The target was endoribonuclease YbeY.

Target sequence: MPEVINNQRKIKINNKVFQTFAKVALEKIGETEGKNFTVAFVSDRKMRELNNNFRGKNLTTDVLSFTFEADKFETENDILSDIAISLEQAERQAQDNKSDLETEIKQLILHGILHLCGYDHETDNGEMNKRELELREVLEIN

Starting nanobody, numbered sequentially rather than by an antibody scheme: QVQLQESGGGLVQPGGSLRLSCAASGTSISNKVLGWYRQAPGKERELVASIYGKGATLYAESVEGRFTISRDNVKNTLYLQMNSLKPEDTAMYYCRDRATGSWGQGTQVTVSS

Modelled complex:
Amino acid sequence: MPEVINNQRKIKINNKVFQTFAKVALEKIGETEGKNFTVAFVSDRKMRELNNNFRGKNLTTDVLSFTFEADKFETENDILSDIAISLEQAERQAQDNKSDLETEIKQLILHGILHLCGYDHETDNGEMNKRELELREVLEIN
Amino acid sequence: QVQLQESGGGLVQPGGSLRLSCAASGTSISNKVLGWYRQAPGKERELVASIYGKGATLYAESVEGRFTISRDNVKNTLYLQMNSLKPEDTAMYYCRDRATGSWGQGTQVTVSS
């Protein structure tokens, strides 16, 4: 079961909406292969801390995914990883896109899931964008 | 192969504190993604806190500001410091190596007046 953790207080949300969405996303996105993931809602400050710890960056991003480092003698296939989303950034993007916040957050969750599944829109030939648009239709988050 | 053993649970009054320990053997916990989970009777197991390889931490909203996850690489041990405990914190607490999915056996925390 995927889990959604609200680790910030600045943006008011109904966390249950996103817990339900994450369950549906796990079922509908075959690339997950049923592996669990965690979504963490964080502040801009927490996001900068996470980026600084992992990438040497002190910048806020809308999505940050973590790859678990498994012991070389263990199977790595039961867990995809974690997705961190800054809700302050999500709110700014929703305003810029003239869309509602809940839809923006769901789109960011989907985007993060695809990264955990190995998509990389910076180095691909459009495969991630195409798959993301298909899944937005399936998940009803256009 | 990998074994995780929790300790430090017990009965405590509301407002009290406990420190849970999770001793690891068969692998180093250095740079691993680790977590504390809890399961109250009749409830699903839930993530309480996570610590990532370079030390970033995440907490469930219900425990933010009261609980602190940490690790000691020399002792190969994960900790959960629990302050300002509430009856709602009553549960079996488990540590987990989140990369391999390995679980500890659990330690009971009971918060009751």
């Amino acid at each position: 079961m995927p889990e959604v953790i609200n680790n910030q207080r600045k943006i008011k949300i109904n966390n249950k909406v996103f817990q339900t969405f994450a369950k549906v996303a796990l079922e509908k996105i075959g690339e997950t292969e049923g592996k669990n993931f965690t979504v963490a809602f964080v502040s801009d400050r927490k996001m900068r801390e996470l980026n600084n710890n992992f990438r040497g960056k002190n910048l806020t991003t809308d999505v940050l995914s973590f790859t678990f480092e498994a012991d070389k003698f263990e199977t790595e296939n039961d867990i995809l990883s974690d997705i961190a989303i800054s809700l302050e950034q999500a709110e700014r993007q929703a305003q810029d896109n003239k869309s509602d916040l809940e839809t923006e957050i769901k789109q960011l969750i989907l985007h993060g899931i695809l990264h955990l599944c190995g998509y990389d829109h910076e180095t691909d030939n459009g495969e991630m964008n195409k798959r993301e648009l298909e899944l937005r239709e399936v998940l009803e988050i256009n | 192969q990998v074994q995780l053993q929790e300790s430090g649970g017990g009965l405590v009054q509301p407002g009290g504190s406990l420190r849970l320990s999770c001793a690891a053997s068969g692998t180093s916990i250095s740079n691993k993604v680790l977590g504390w989970y809890r399961q109250a009777p009749g409830k699903e197991r839930e993530l309480v806190a996570s610590i990532y390889g370079k030390g970033a931490t995440l907490y469930a909203e219900s425990v933010e500001g009261r609980f602190t996850i940490s690790r000691d690489n020399v002792k190969n041990t994960l900790y959960l410091q629990m302050n300002s405990l509430k009856p709602e914190d009553t549960a079996m607490y488990y540590c987990r190596d989140r990369a391999t999915g390995s679980w500890g056996q659990g330690t009971q925390v009971t918060v009751s007046s």

All structures and binding outcomes here were computed by a model, and none was measured.

For this binder, Arg98Asn was predicted to hinder binding severely. In the parent sequence, meaning the best design so far, Arg98 in CDR3 formed a salt bridge with the target's Asp82, hydrogen-bonded to its Thr38 and lay against its Phe68. The variant could not be placed reliably on the target. Asparagine kept some capacity for hydrogen bonding, but it probably lacked both the reach and the charge that the site called for.

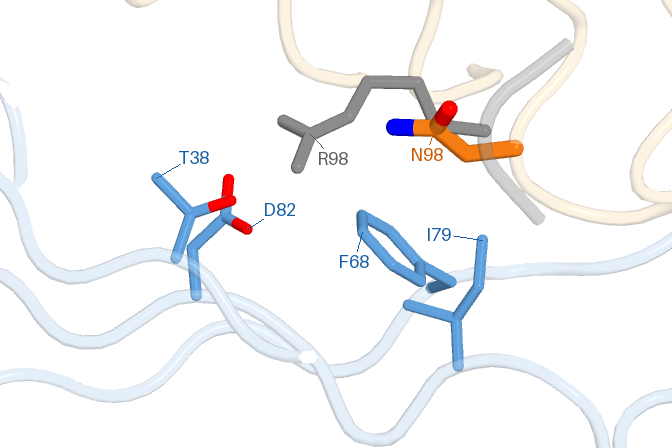
Arg98Asn overlaid on the parent's pose, with the old side chain in gray, the new one in orange and target residues Thr38, Phe68, Ile79 and Asp82 in blue. In every panel, a dashed line is a polar contact in that particular model; the discussion ignores those that don't recur across predictions.

With Thr27Gly + Tyr52Ser + Ala56Phe, the modelled association with the target seemed to deteriorate sharply. Tyr52 in CDR2 had nestled against the target's Phe54, Phe66 and Asp82 and hydrogen-bonded to that aspartate. Thr27 in CDR1 had only grazed target Asp71, and Ala56 in CDR2 had brushed target Leu50, Asn53 and Phe54. No dependable pose emerged. Loss of the tyrosine ring was a natural suspect, although a bulky phenylalanine or a more flexible CDR1 could also have contributed.

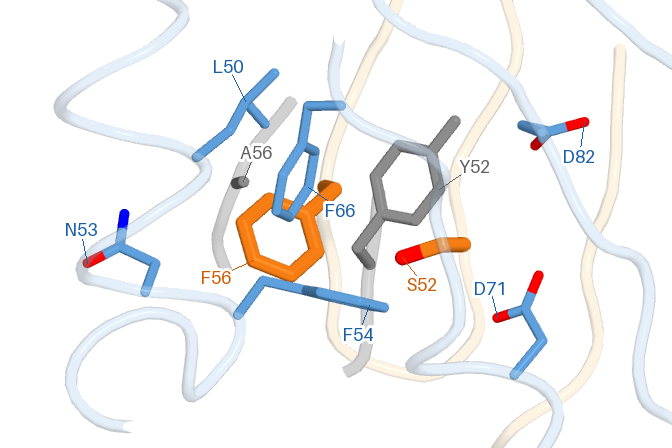
Ala56Phe and Tyr52Ser with target residues Leu50, Asn53, Phe54, Phe66, Asp71 and Asp82.

The Thr57Pro variant's predicted grip on the target was far looser than before. Thr57 in CDR2 had used its backbone to hydrogen-bond to Lys46, on a target helix. Proline lacks an amide hydrogen and restricts the main chain, so it may have disrupted the geometry behind that bond. The modelled complex was too uncertain to confirm this.

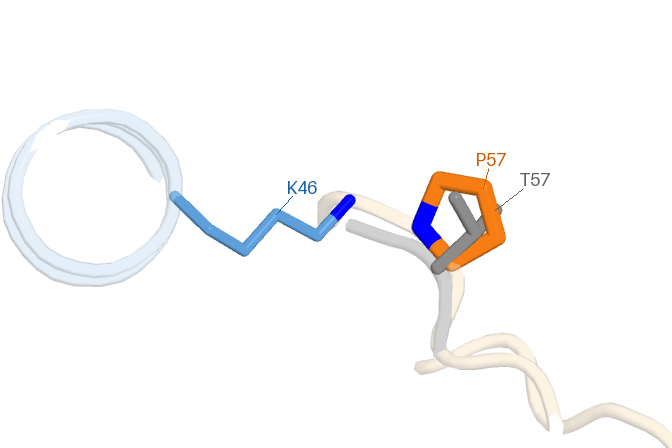
Thr57Pro overlaid on the parent's pose beside target Lys46.

In comparison to the parent sequence, the binder carrying Arg96Tyr showed a large loss of predicted affinity. Arg96 in CDR3 had made only glancing contact with the target's Ile79, and the variant had no well-defined position, so the contacts did not explain a loss of this size. The positive charge may have mattered near an acidic stretch of the target, or the arginine may have supported the shape of CDR3.

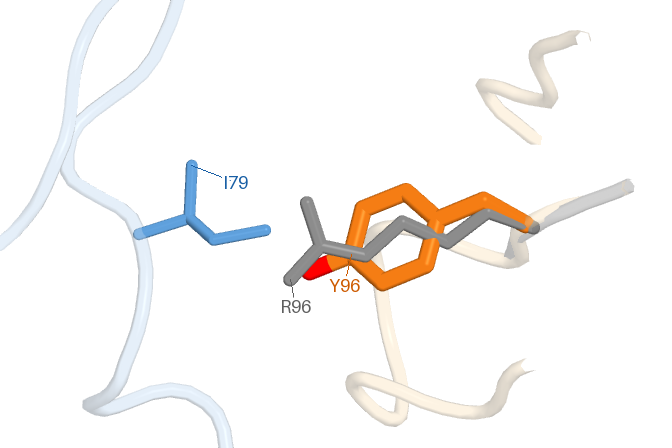
Arg96Tyr overlaid on the parent's pose beside target Ile79.

Tyr52Val + Leu58Gln + Arg96Ile was a heavy loss for computed binding. Leu58 in CDR2 had rested against the target's Ala40 and Lys46, and glutamine put a polar amide in place of its hydrocarbon tip. Valine removed the ring and hydroxyl with which Tyr52 had met target Phe54, Phe66 and Asp82, while isoleucine removed the charge at binder position 96. The model found no convincing arrangement, and the loss could not be divided among the mutations.

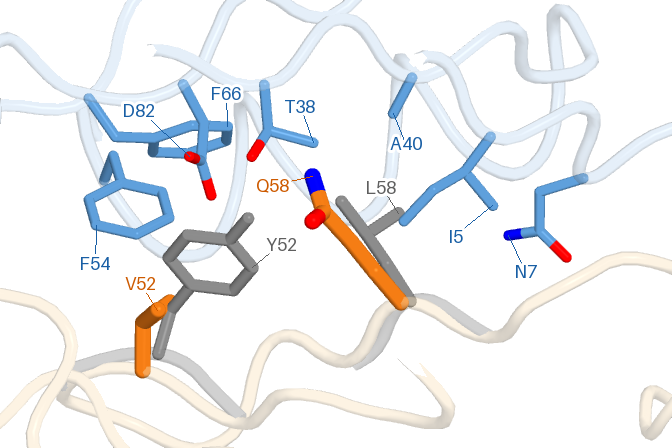
Tyr52Val and Leu58Gln overlaid on the parent's pose, with target residues including Ala40, Phe54, Phe66 and Asp82.

Under Asn31Glu + Tyr52Leu + Lys54Arg, the expected affinity moved steeply downward. Asn31 in CDR1 had no persistent partner, whereas Lys54 in CDR2 had leaned on the target's Asn53 and hydrogen-bonded to its backbone. Arginine preserved the lysine's charge, but leucine gave up the aromatic and polar character of Tyr52. That looked like the more disruptive exchange, though no trustworthy structure of the variant was available to show it.

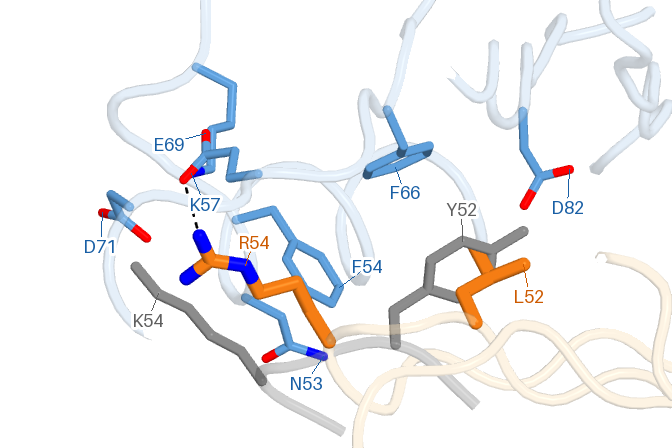
Tyr52Leu and Lys54Arg with target residues including Asn53, Phe54, Phe66 and Asp82.

For this binder, Tyr52Leu alone greatly hindered predicted binding. The tyrosine's contacts with target Phe54, Phe66 and Asp82 gave way to an unresolved interface, so this mutation needed no help to cause a large loss. Hydrophobicity was apparently insufficient here, since leucine offered neither a flat ring to the phenylalanines nor a hydroxyl to the aspartate.

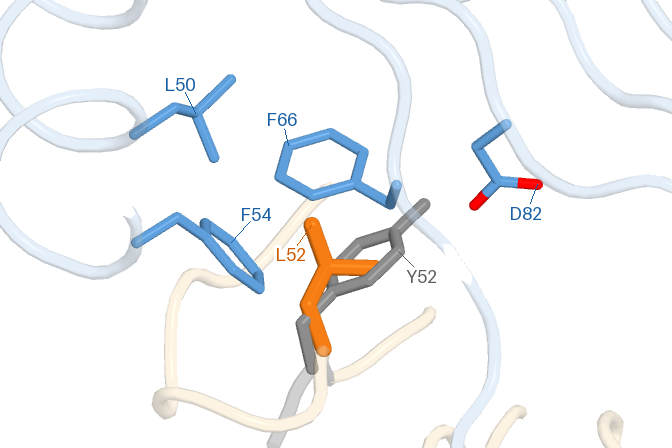
Tyr52Leu overlaid on the parent's pose, with target Leu50, Phe54, Phe66 and Asp82.

With Tyr52His, the computed association seemed to deteriorate badly. Histidine retained an aromatic ring and could in principle donate a hydrogen bond, yet the binder found no settled position. Being shorter and more polar, it probably could not cover the target's Phe54 and Phe66 while also reaching Asp82. Together with the leucine result, this suggested that the site needed tyrosine's combination of ring, length and hydroxyl.

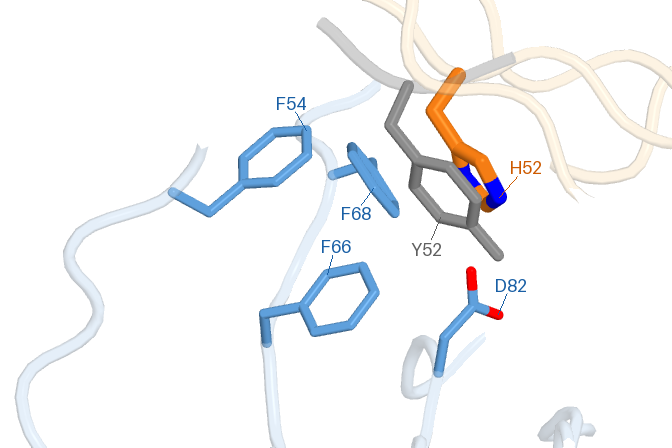
Tyr52His with target Phe54, Phe66, Phe68 and Asp82.

The Ala99Asn variant's modelled grip was tighter than before. Ala99 in CDR3 had simply sat against the target's Phe68. Asn99 instead hydrogen-bonded to the backbone of target Glu69 and, through its own backbone, to target Asn77. A short, neutral amide probably suited the main-chain groups available along this target loop. The gain came even though the binder's Asp97 now lay near the like charge of target Glu74. This variant became the parent sequence.

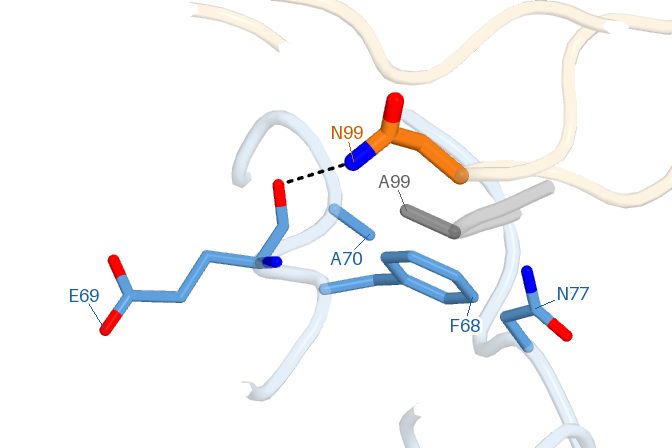
Ala99Asn with target Phe68, Glu69, Ala70 and Asn77.

Compared with that new parent, the binder carrying Ala56Thr showed a gain in predicted affinity. Ala56 had by then been resting on the target's Asn53. Threonine hydrogen-bonded to that residue and also fitted against Glu49 and Leu50 on the same helix, where its hydroxyl and methyl groups plausibly matched a partly polar, partly hydrophobic surface. Elsewhere, the binder's Arg96 acquired a salt bridge with target Glu3, so the benefit may not have been wholly local. Thr56 was carried forward alongside Asn99.

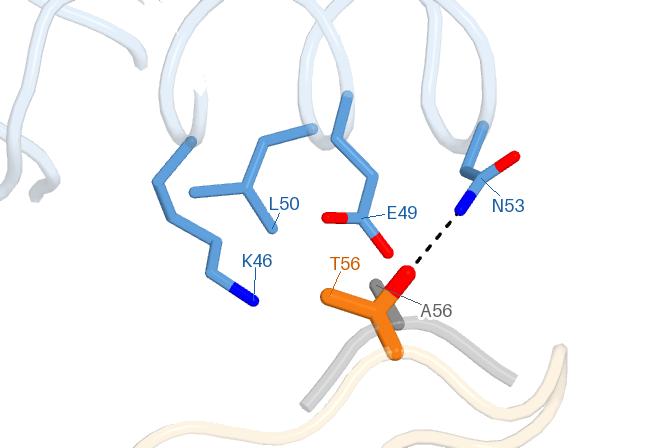
Ala56Thr with target Lys46, Glu49, Leu50 and Asn53.

Ser28Thr + Gly53Asn + Thr56Pro was a gain for computed binding. Position 28 in CDR1 had no lasting target contact before or after, and the binder's new Asn53 in CDR2 only skimmed target Phe54, where glycine had made no steady contact. Pro56 gave up the threonine's hydrogen bond but lay against the target's Glu49, Leu50 and Asn53. Nearby, binder Tyr52 gained contact with target Leu50, and binder Lys54 with target Phe54. Proline may have steadied CDR2 in a shape that fitted the helix, although no variant isolated its contribution. All three mutations entered the parent sequence.

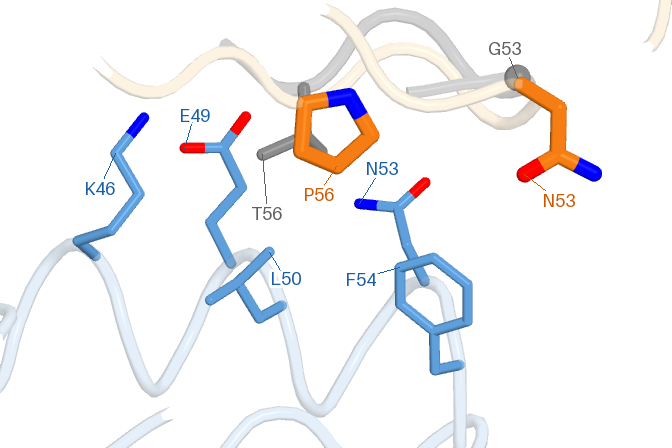
Thr56Pro and Gly53Asn with target Lys46, Glu49, Leu50, Asn53 and Phe54.

Under Arg98Tyr, the predicted affinity fell a long way. Arg98 had still been engaging the target's Thr38, Phe68 and Asp82, and without it the model could not position the binder with any certainty. Tyrosine might have supplied packing and a hydrogen bond, but like asparagine it could not form a salt bridge. Both results pointed to a need for a long, positively charged side chain.

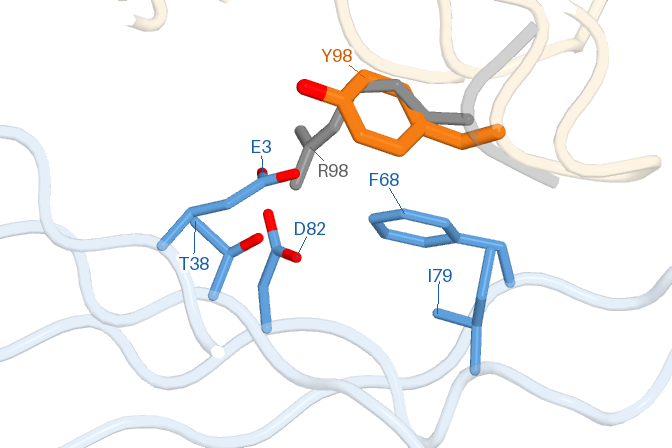
Arg98Tyr overlaid on the parent's pose, with target Glu3, Thr38, Phe68, Ile79 and Asp82.

For this binder, Arg96Glu was predicted to hinder binding strongly. The mutation reversed the charge that had paired with the target's Glu3, and no credible complex resulted. Repulsion between the glutamates was plausible, but neutral tyrosine had also fared badly here before that salt bridge appeared. The likelier common cause was loss of the arginine itself, whether for its charge or for its support of the loop.

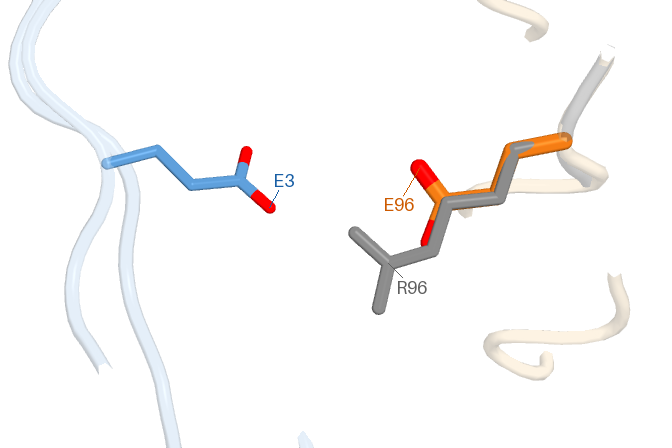
Arg96Glu overlaid on the parent's pose beside target Glu3.

With Leu58Ile, the modelled association seemed to deteriorate greatly. Leu58 had lain against the target's Asn7 and Lys46. Isoleucine still gave a defined pose, keeping Asn7 but exchanging Lys46 on the helix for Ile5 on a target strand. Moving the branch point closer to the backbone may have spoiled the fit toward the helix, though such a modest shift in contacts only partly explained so large a loss.

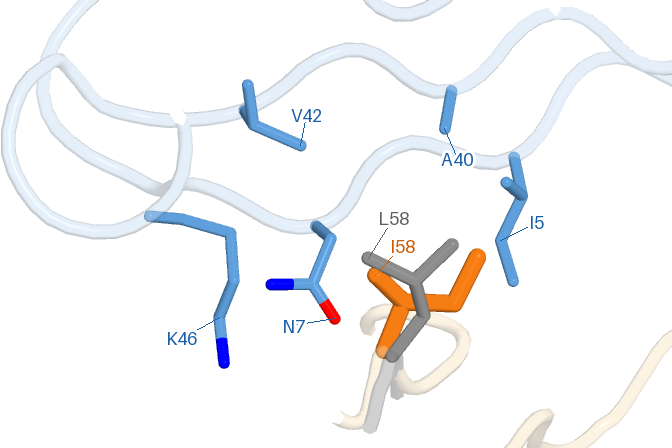
Leu58Ile with target Ile5, Asn7, Ala40, Val42 and Lys46.

The Val33Leu + Tyr52Leu + Leu58Phe variant's computed grip was much looser than the parent's. Val33 in CDR1 had touched the target's Phe68, Leu58 had met its Asn7 and Lys46, and Tyr52 had been surrounded by its Leu50, Phe54, Phe66, Phe68 and Asp82. The new contacts could not be assigned reliably. Larger side chains at binder positions 33 and 58 may have crowded the interface, but Tyr52Leu had already been very damaging alone and could have accounted for the result.

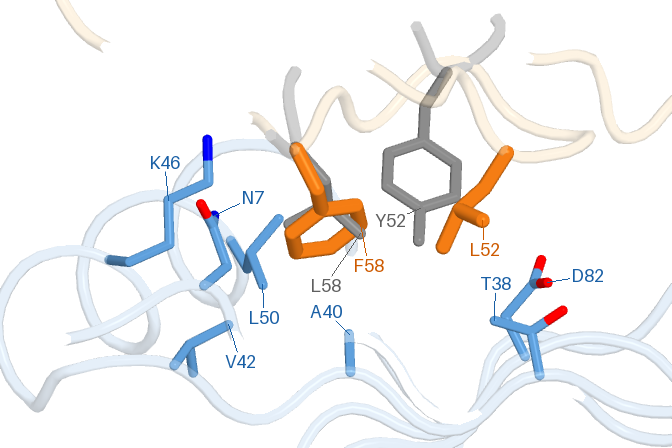
Leu58Phe and Tyr52Leu with target residues including Asn7, Ala40, Lys46, Leu50 and Asp82.

In comparison to the parent sequence, the binder carrying Thr27Asn + Leu58His + Asn99Lys showed a large loss of expected affinity. Thr27 had been hydrogen-bonding to the target's Glu74, and Asn99 to the backbone of its Glu69, while Leu58 supplied nonpolar packing. Lysine might have seemed a good match for the acidic target loop, but it replaced a compact amide, and histidine put a polar ring in the leucine's place. The variant's placement was uncertain, and no single mutation could be blamed.

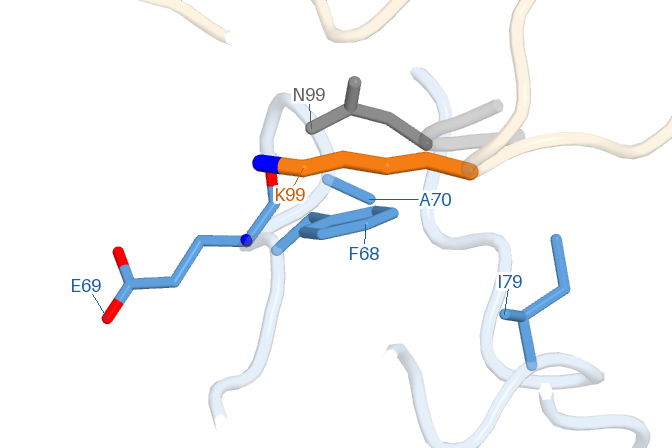
Asn99Lys overlaid on the parent's pose, with target Phe68, Glu69, Ala70 and Ile79.

The best design overall carried Ser28Thr + Gly53Asn + Ala56Pro + Ala99Asn relative to the starting nanobody. It was predicted to bind far better than the start, and its interface was modelled with confidence.

Final sequence: QVQLQESGGGLVQPGGSLRLSCAASGTTISNKVLGWYRQAPGKERELVASIYNKGPTLYAESVEGRFTISRDNVKNTLYLQMNSLKPEDTAMYYCRDRNTGSWGQGTQVTVSS

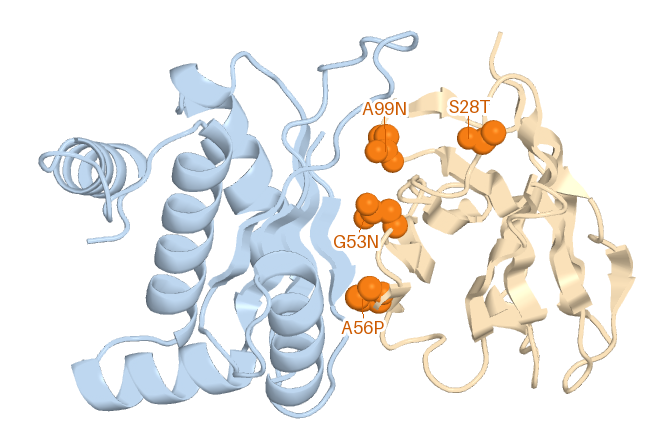
The whole final complex, with the target in pale blue, the binder in pale orange and the side chains that differ from the start as orange spheres.

Taken together, the predictions favored a binder anchored by Tyr52 and Arg98, both of which engaged the target's Asp82 and the hydrophobic residues around it. Position 52 called for an aromatic ring tipped with a hydroxyl, and position 98 for a long, positive side chain. Arginine was also preferred at 96, opposite target Glu3, and leucine at 58, next to a residue 57 whose backbone could bond to target Lys46. The modelled interface drew further contacts from binder Val33 against target Phe68, Thr27 and Lys32 at target Glu74, and framework residues Tyr37, Leu47, Ala60 and Glu61 along the target's N-terminal segment, though none of these was tested alone.

The predicted gains came from elaborating small residues around that core: asparagine at binder position 99 to meet the backbone of the target loop, and a compact side chain at 56 to fit the helix, either threonine or, in the company of Thr28 and Asn53, proline. The predictions disfavored replacing Tyr52 or either CDR3 arginine, putting proline at 57, and reshaping Leu58, even into a residue as similar as isoleucine.